The binder, a nanobody, covered a largely nonpolar surface of archaeal prefoldin subunit beta, where helices near the two ends of the chain lay beside the N-terminal segment. All structures and binding effects described here were computed, not measured.

Target sequence: MVELNLTPHLQEKLEQAQKLQGELEVIVAQRYQLEVSLKEVEKSLEELEKVGDDAPIYKHVGSILVRAKSKDEVKKELEEKKEMLELRIKAVQRQQELLQKKYEEIQREFAAAYGGGAVSG

Starting nanobody: QVQLQESGGGLVQAGGSLRLSCAASGSISSFYSMGWYRQAPGKLRELVAAIINGNLPIYADSVKGRFTISRDNAKNTVYLQMNSLKAEDTAVYYCNAGKLRGDTIRHYWGQGTQVTVSS

This is the structural model for those sequences.
């Protein structure tokens, strides 16, 4: 029995929701790629721990393999990369949470408008 | 004249699933919104889910995470996938379409389909 009054504010919010959805898709993809990279670094650190201090270790430099100077050098580089990836993941995760909250706020505004405490006639 | 035909209701055990369908006369792209409301005995009709302008889904808090609304423009049909059903979901479910009339939304209703969730 109740007609919904669609205000210009709600119409603007609908456009914002469409943009937020696109932004969320991008940031989720970015987060996924960072998490894959972190797992690769963690696996490399795990395998490095099994290698003796004098064993030859090779690392990729672009399209070639270069012998590393030491196990400790490679470990330090991997630990620094791990820390950087962890920081980037946290930053991307926070941005994702903020965008998701904004999107959910718009959904709630429309749900309130469409649901408004209707009384049977 | 807007005509809405619901199907897919029935009896299901708690924890089960049902999928409701609503076929519309004419193109569903001409509606500002399509969705579902429900009414249990002795209760007011309440929003369940809707798609606004073809791309913004909204849900009542009581069904978030359990129900999913979707549409198929080629079939002029809107679906409600209902998972993890509870006894409190028992109601008549009505398909709803909204058309813009100036700056208001005029709502049109189907005849309803019964969903009964047993324990």
């Amino acid at each position: 029995m109740v007609e919904l009054n669609l205000t210009p504010h709600l119409q603007e919010k609908l456009e914002q929701a469409q943009k937020l959805q696109g932004e969320l898709e991008v940031i989720v993809a970015q987060r996924y790629q960072l998490e894959v990279s972190l797992k690769e670094v963690e696996k490399s650190l795990e395998e490095l721990e099994k290698v003796g201090d004098d064993a030859p270790i090779y690392k990729h430099v672009g399209s070639i393999l270069v012998r590393a100077k030491s196990k400790d050098e490679v470990k330090k580089e991997l630990e620094e990369k791990k820390e950087m990836l962890e920081l980037r993941i946290k930053a991307v995760q926070r941005q994702q949470e903020l965008l998701q909250k904004k999107y959910e706020e718009i959904q709630r505004e429309f749900a309130a408008a469409y649901g408004g405490g209707a009384v049977s006639g | 004249q807007v005509q809405l035909q619901e199907s897919g209701g029935g009896l299901v055990q708690a924890g089960g699933s049902l999928r409701l369908s609503c076929a519309a006369s004419g193109s569903i792209s001409s509606f500002y919104s399509m969705g579902w409301y429900r009414q249990a005995p002795g209760k007011l009709r309440e929003l369940v889910a809707a798609i606004i302008n073809g791309n913004l889904p909204i849900y009542a808090d009581s069904v978030k995470g359990r129900f999913t609304i979707s549409r198929d423009n080629a079939k002029n049909t809107v679906y409600l996938q209902m998972n993890s059903l509870k006894a409190e979901d028992t109601a008549v479910y009505y398909c709803n379409a909204g058309k813009l009339r100036g700056d208001t939304i005029r709502h049109y209703w189907g005849q309803g389909t019964q969903v009964t969730v047993s324990s």

Residues are numbered sequentially along each chain, not by an antibody scheme. Every substitution was in the binder, and each trial was built on and compared with the reference, the best design up to that point.

## Trial 1: CDR2 and CDR3

The Leu56Phe/Ile105Val variant was predicted to bind far more strongly than the starting design, which could not be placed reliably on the target. In CDR2, Phe56 nestled among target Leu14, Ala17, Tyr103, Ile106, Gln107 and Phe110, a mostly hydrophobic patch suited to an aromatic ring. In CDR3, Val105 only grazed target Leu6 and Tyr114. The contacts pointed toward Phe56, but the substitutions were not separated, and both entered the reference.

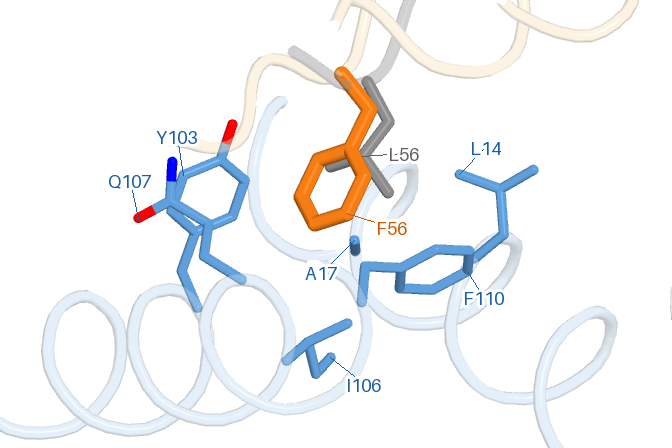
Leu56Phe among target Leu14, Tyr103, Ile106 and Phe110, with the old side chain gray, the new one orange and target residues blue. Here and below, any dashes link polar atoms that lie close in one sampled model; the text goes by what most predictions agree on, which may be fewer bonds.

## Trial 2: Positions 32 and 53

Tyr32Val with Asn53Tyr was predicted to be strongly affinity-reducing. Tyr32 in CDR1 had rested against target Leu6 and Leu14, and Asn53 in CDR2 against the same Leu14. The variant had no dependable placement. Valine may have been too short, or tyrosine too bulky.

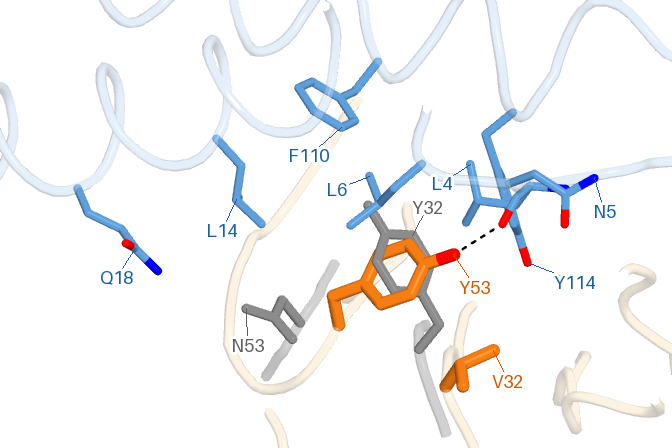
Tyr32Val and Asn53Tyr near target Leu6, Leu14 and Gln18.

## Trial 3: Positions 33, 52 and 56

Modeling suggested that, upon Ser33Met, Ile52Phe and Phe56Leu, the binder lost much of its affinity. Ser33 in CDR1 had hydrogen-bonded to target Tyr114, while Ile52 in CDR2 had lain against target Leu14, Phe110 and Tyr114. Removing that hydroxyl, enlarging Ile52 or losing the Phe56 ring could each have left the binding mode uncertain.

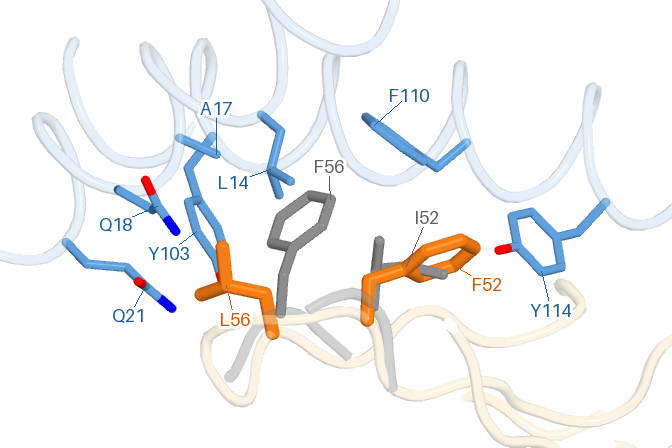
Phe56Leu and Ile52Phe, overlaid on the reference pose, near target Leu14, Tyr103, Phe110 and Tyr114.

## Trial 4: Positions 52 and 100

Given Ile52Phe and Leu100Val, the binder was expected to bind much worse. No reliable complex emerged. Leu100 in CDR3 had merely brushed target Leu6, so crowding at the more enclosed position 52 was the likelier cause, though it was not isolated.

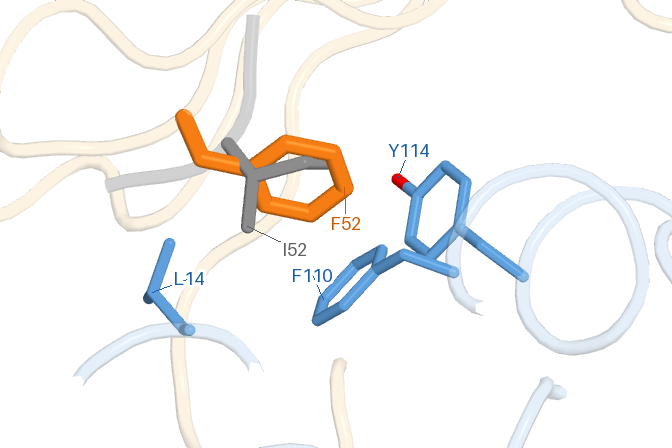
Ile52Phe beside target Leu14, Phe110 and Tyr114.

## Trial 5: Positions 32 and 53

Owing to Tyr32Asp and Asn53Asp, the modeled complex weakened greatly. Its arrangement became uncertain. Both original residues had touched target leucines, which could offer a carboxylate nothing in exchange for the water it would shed.

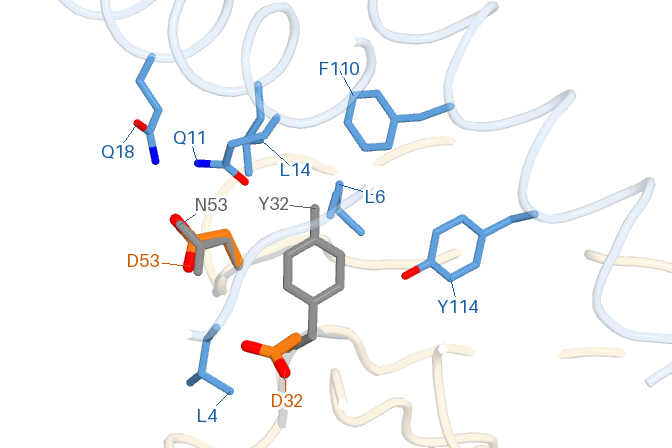
Tyr32Asp and Asn53Asp, overlaid on the reference pose, near target Leu6, Leu14 and Gln18.

## Trial 6: Position 107

The His107Phe variant was predicted to bind more strongly. His107 in CDR3 had contacted only target Tyr114. Phe107 kept that contact, reached target Met1, Val2, Glu3 and Leu4, and formed a backbone hydrogen bond with Val2. The less polar ring apparently helped draw the target's N-terminal strand alongside CDR3. This variant became the reference.

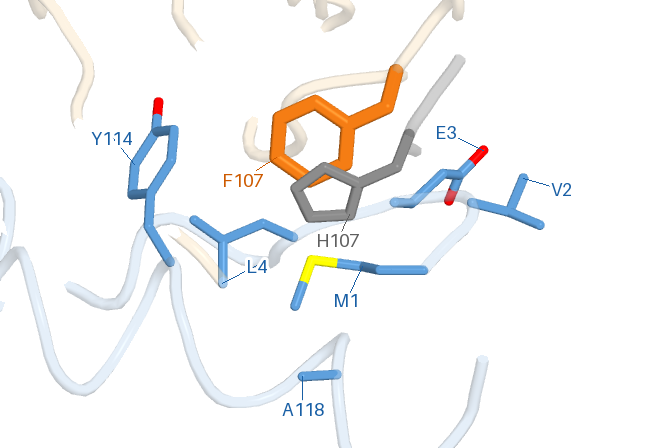
His107Phe beside target Met1, Val2, Glu3, Leu4 and Tyr114.

## Trial 7: Positions 104, 105 and 107

Thr104Pro, Val105Leu and Phe107His together were predicted to reduce affinity sharply. In the reference, Thr104 touched target Asn5, while Val105 touched target Leu6 and paired its backbone with Leu4. The variant could not be positioned with confidence. Histidine undid the preceding substitution, and proline may have distorted the strand pairing, but their shares and that of leucine were unresolved.

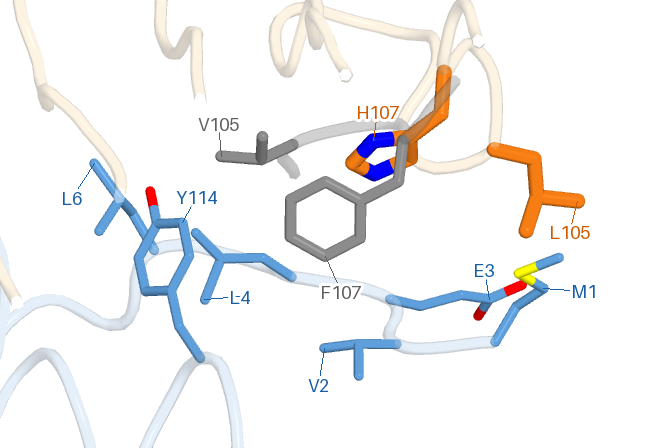
Phe107His and Val105Leu near target Val2, Leu4, Leu6 and Tyr114.

## Trial 8: Position 52

Modeling suggested that, upon Ile52Val, the binder retained about the same affinity. Val52 still met target Phe110 and Tyr114, although both it and binder Tyr32 lost touch with target Leu14. A slightly smaller branched hydrophobe seemed sufficient. With no clear gain, the reference kept Ile52.

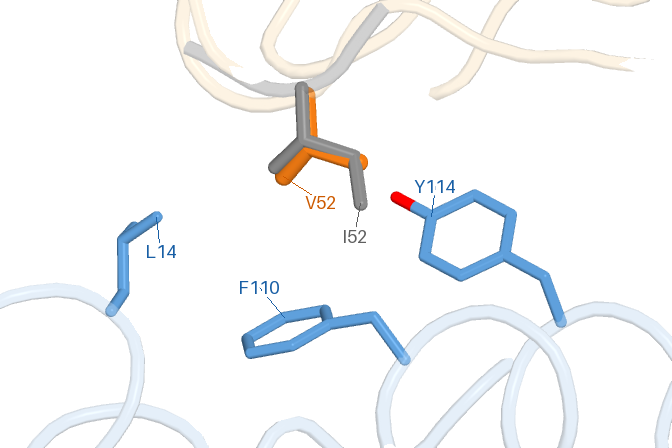
Ile52Val beside target Leu14, Phe110 and Tyr114.

## Trial 9: Position 105

With Val105Ala, the binder was expected to bind far worse. Val105 had paired with the backbone of target Leu4 and leaned on Leu6, whereas the variant found no convincing pose. Alanine can make the same backbone bond, so the loss may have reflected its smaller surface and weaker preference for strands.

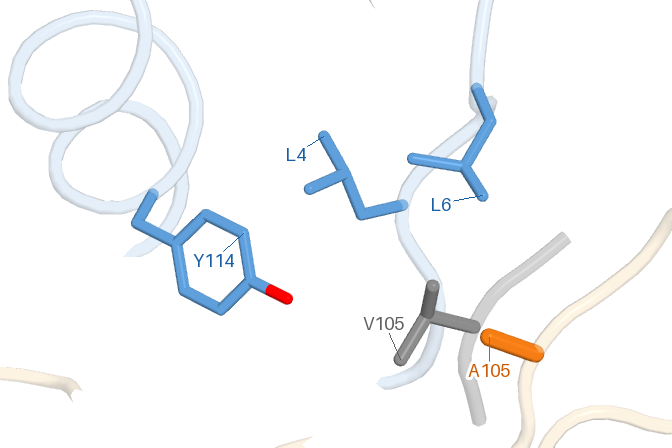
Val105Ala, overlaid on the reference pose, near target Leu4, Leu6 and Tyr114.

## Trial 10: Position 58

Ile58Met greatly weakened the predicted complex. Ile58 in CDR2 had sat against target Gln107, Phe110, Ala111 and Tyr114, along one helix face. Methionine is also nonpolar, yet gave no trustworthy placement, suggesting that isoleucine's compact, branched shape mattered.

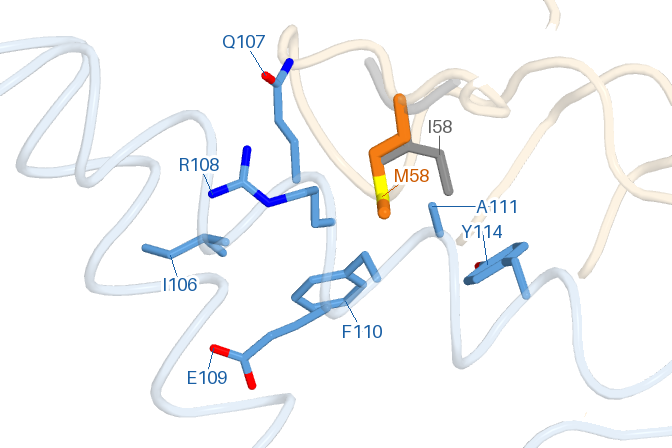
Ile58Met, overlaid on the reference pose, near target Gln107, Phe110, Ala111 and Tyr114.

## Trial 11: Position 52

The Ile52Thr variant was computed to bind much less strongly. Its pose was unresolved. Threonine is about the size of the tolerated valine, so the likely problem was its hydroxyl, introduced where Ile52 had faced target Leu14, Phe110 and Tyr114.

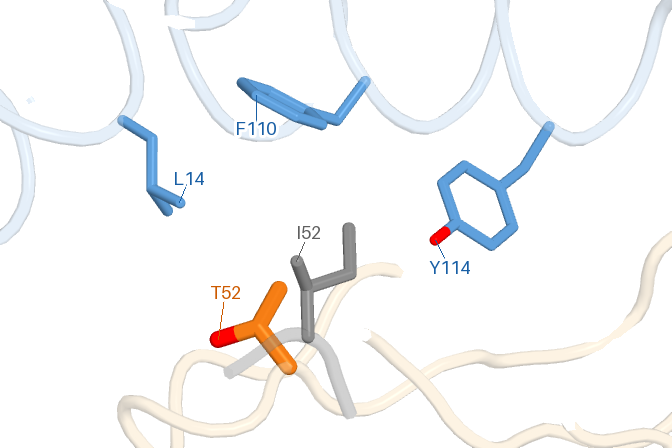
Ile52Thr, overlaid on the reference pose, beside target Leu14, Phe110 and Tyr114.

## Trial 12: Positions 57, 105 and 107

The combination of Pro57Phe, Val105Ala and Phe107Leu was predicted to be strongly affinity-reducing. Phe57 in CDR2 preserved the backbone hydrogen bond to target Gln107, and Ala105 kept valine's contacts. Leu107 held on to target Val2 and Leu4 but lost Met1, Glu3 and Tyr114.

Elsewhere, binder Arg106 lost its salt bridge to target Glu3, binder Thr104 gained contact with Glu3, and binder Lys64 no longer lay near the like-charged target Arg108. Reduced coverage by Leu107 may have contributed, but Val105Ala alone had already caused a large predicted loss.

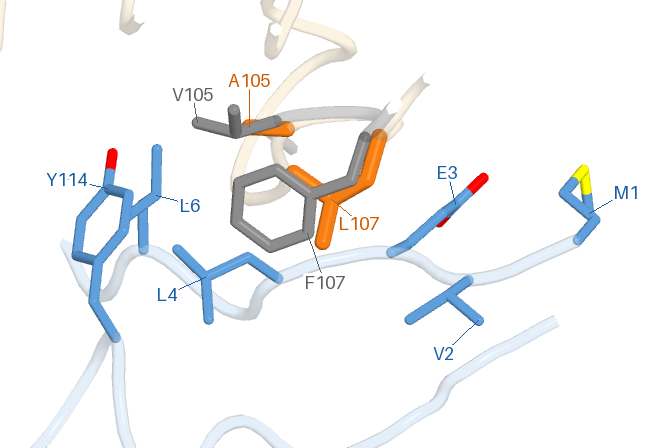
Phe107Leu and Val105Ala near target Val2, Leu4, Leu6 and Tyr114.

## Trial 13: Positions 32, 33 and 58

Modeling suggested that Tyr32Arg, Ser33Thr and Ile58Leu together cost the binder much of its affinity. No credible pose remained. Arginine brought charge toward target Leu6 and Leu14, while threonine and leucine reshaped side chains that had touched target Tyr114. Any of these could have been responsible.

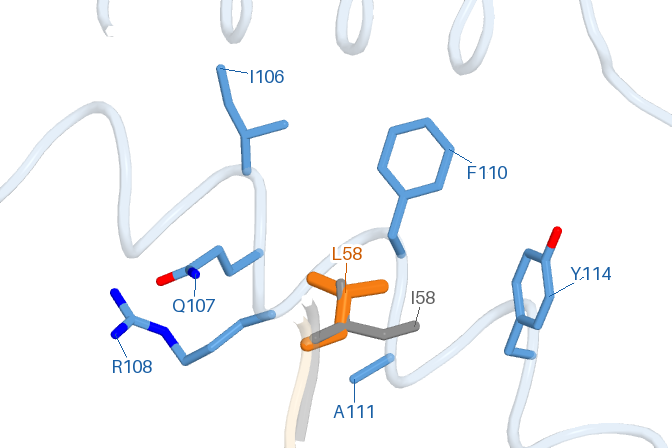
Ile58Leu, overlaid on the reference pose, near target Gln107, Phe110, Ala111 and Tyr114.

## Trial 14: Position 32

Given Tyr32Gly alone, the binder was expected to bind far worse. The model no longer settled on an interface. Glycine removed the ring spanning target Leu6 and Leu14 and may have loosened CDR1, consistent with the earlier losses whenever position 32 was not aromatic.

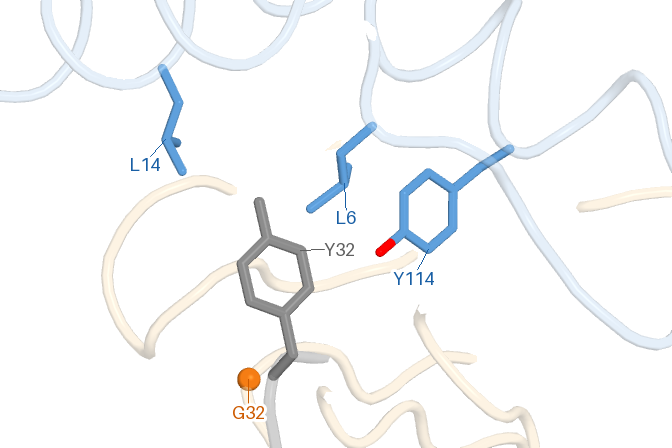
Tyr32Gly, overlaid on the reference pose, near target Leu6, Leu14 and Tyr114.

## Trial 15: Positions 106 and 107

With Arg106Ile and Phe107Met, the modeled complex stayed about as stable as before. Binder Ile106 gave up the salt bridge to target Glu3 and only skimmed Val2 and Glu3, while binder Thr104 gained contact with Glu3. Met107 kept the backbone bond to target Val2 and, unlike leucine, still reached Met1 and Tyr114. The salt bridge thus appeared dispensable in this setting. The reference was unchanged.

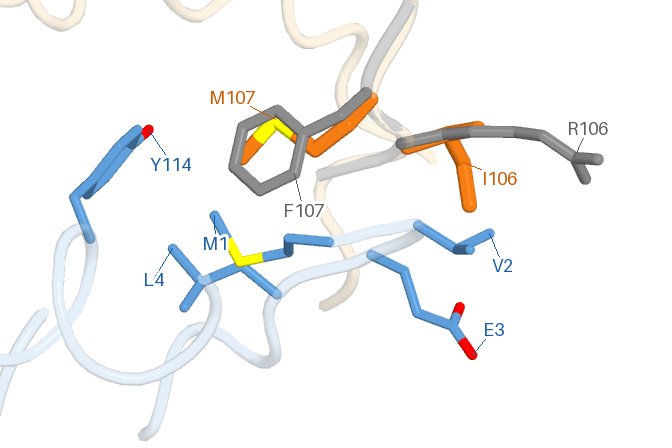
Phe107Met and Arg106Ile near target Met1, Val2, Glu3, Leu4 and Tyr114.

## Trial 16: Positions 56 and 58

The Phe56Ile/Ile58Trp variant was predicted to bind far less strongly. It could not be seated reliably. Both original residues had contacted target Gln107 and Phe110, and isoleucine may have underfilled one site while tryptophan overfilled the other.

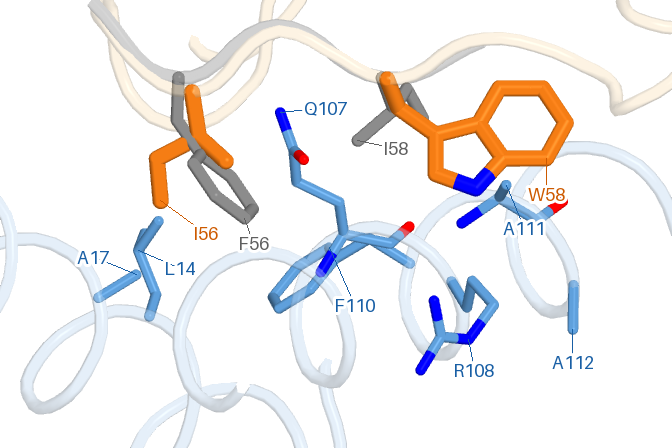
Phe56Ile and Ile58Trp, overlaid on the reference pose, near target Leu14, Gln107, Phe110 and Ala111.

## Trial 17: Position 56

Phe56Ala was predicted to lower affinity greatly. The binder's placement became doubtful. A methyl group presumably could not bridge target Leu14 and Ala17 on one helix and Tyr103, Ile106 and Phe110 on the other. This single substitution supported an anchoring role for Phe56.

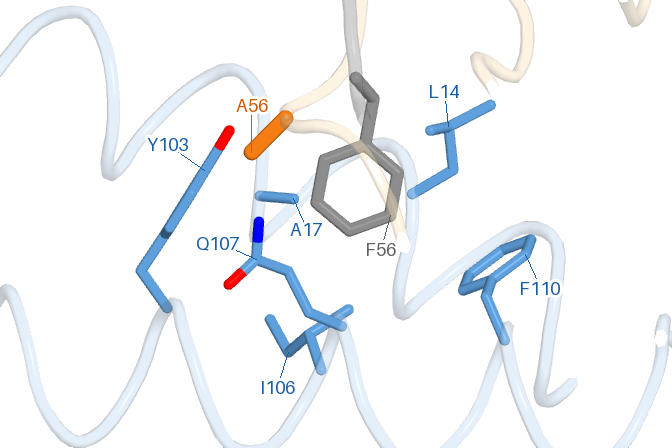
Phe56Ala, overlaid on the reference pose, among target Leu14, Ala17, Tyr103, Ile106 and Phe110.

## Trial 18: Positions 32, 57 and 103

Modeling suggested that, upon Tyr32Phe, Pro57Ile and Asp103Ser, the binder gained affinity. Phe32 still covered target Leu6 and Leu14, so tyrosine's hydroxyl seemed unnecessary. Ile57, and Ser103 in CDR3, kept their predecessors' backbone hydrogen bonds to target Gln107 and Leu6, respectively. Binder Thr104 gained contact with target Glu3, while binder Arg106 lost its salt bridge to it. These small changes did not explain the gain, and all three substitutions were carried forward together.

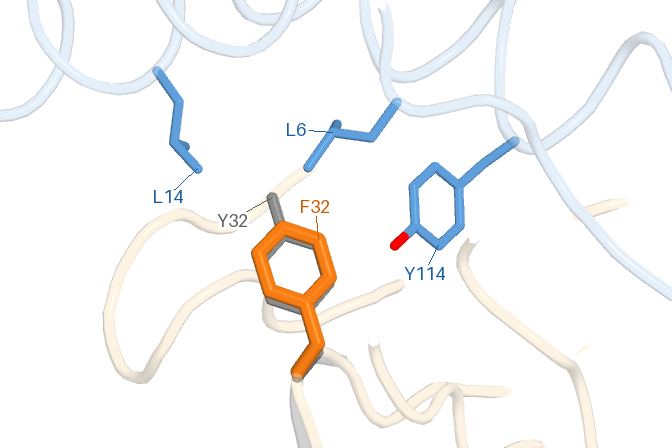
Tyr32Phe beside target Leu6, Leu14 and Tyr114.

## The resulting design

The trial 18 variant was the best overall, carrying Tyr32Phe, Leu56Phe, Pro57Ile, Asp103Ser, Ile105Val and His107Phe. It was predicted to bind far better than the starting design, although its interface was modeled with only moderate confidence.

Final nanobody: QVQLQESGGGLVQAGGSLRLSCAASGSISSFFSMGWYRQAPGKLRELVAAIINGNFIIYADSVKGRFTISRDNAKNTVYLQMNSLKAEDTAVYYCNAGKLRGSTVRFYWGQGTQVTVSS

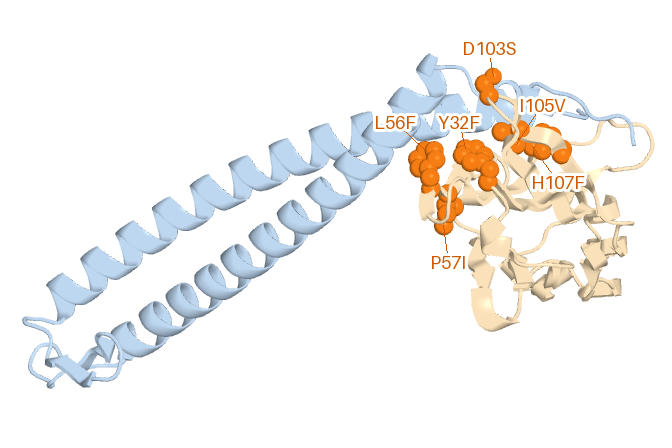
The whole final complex, with the target pale blue, the binder pale orange and side chains that differ from the start as orange spheres.

## What the target favored

On the target's helices, the predictions favored close hydrophobic contact with Leu14, Phe110 and Tyr114. This came from phenylalanine at binder position 56, an aromatic ring at 32, isoleucine or valine at 52, and isoleucine at 58. Binder Ser33 supplied a hydrogen bond to target Tyr114, and framework Tyr37, Leu44 and Leu47 extended the interface, though none of these was tested alone.

At the target's N-terminus, the predictions favored backbone pairing of binder positions 103, 105 and 107 with target Leu6, Leu4 and Val2. Valine suited position 105 and phenylalanine suited 107, where methionine was tolerated alongside Arg106Ile. The salt bridge to target Glu3 appeared optional.

The predictions argued against truncating binder positions 32, 56 or 105, placing a hydroxyl at 52, or putting methionine at 58. Charge at 32 and aromatic bulk at 52 or 58 also looked unfavorable, but were tried only alongside other substitutions.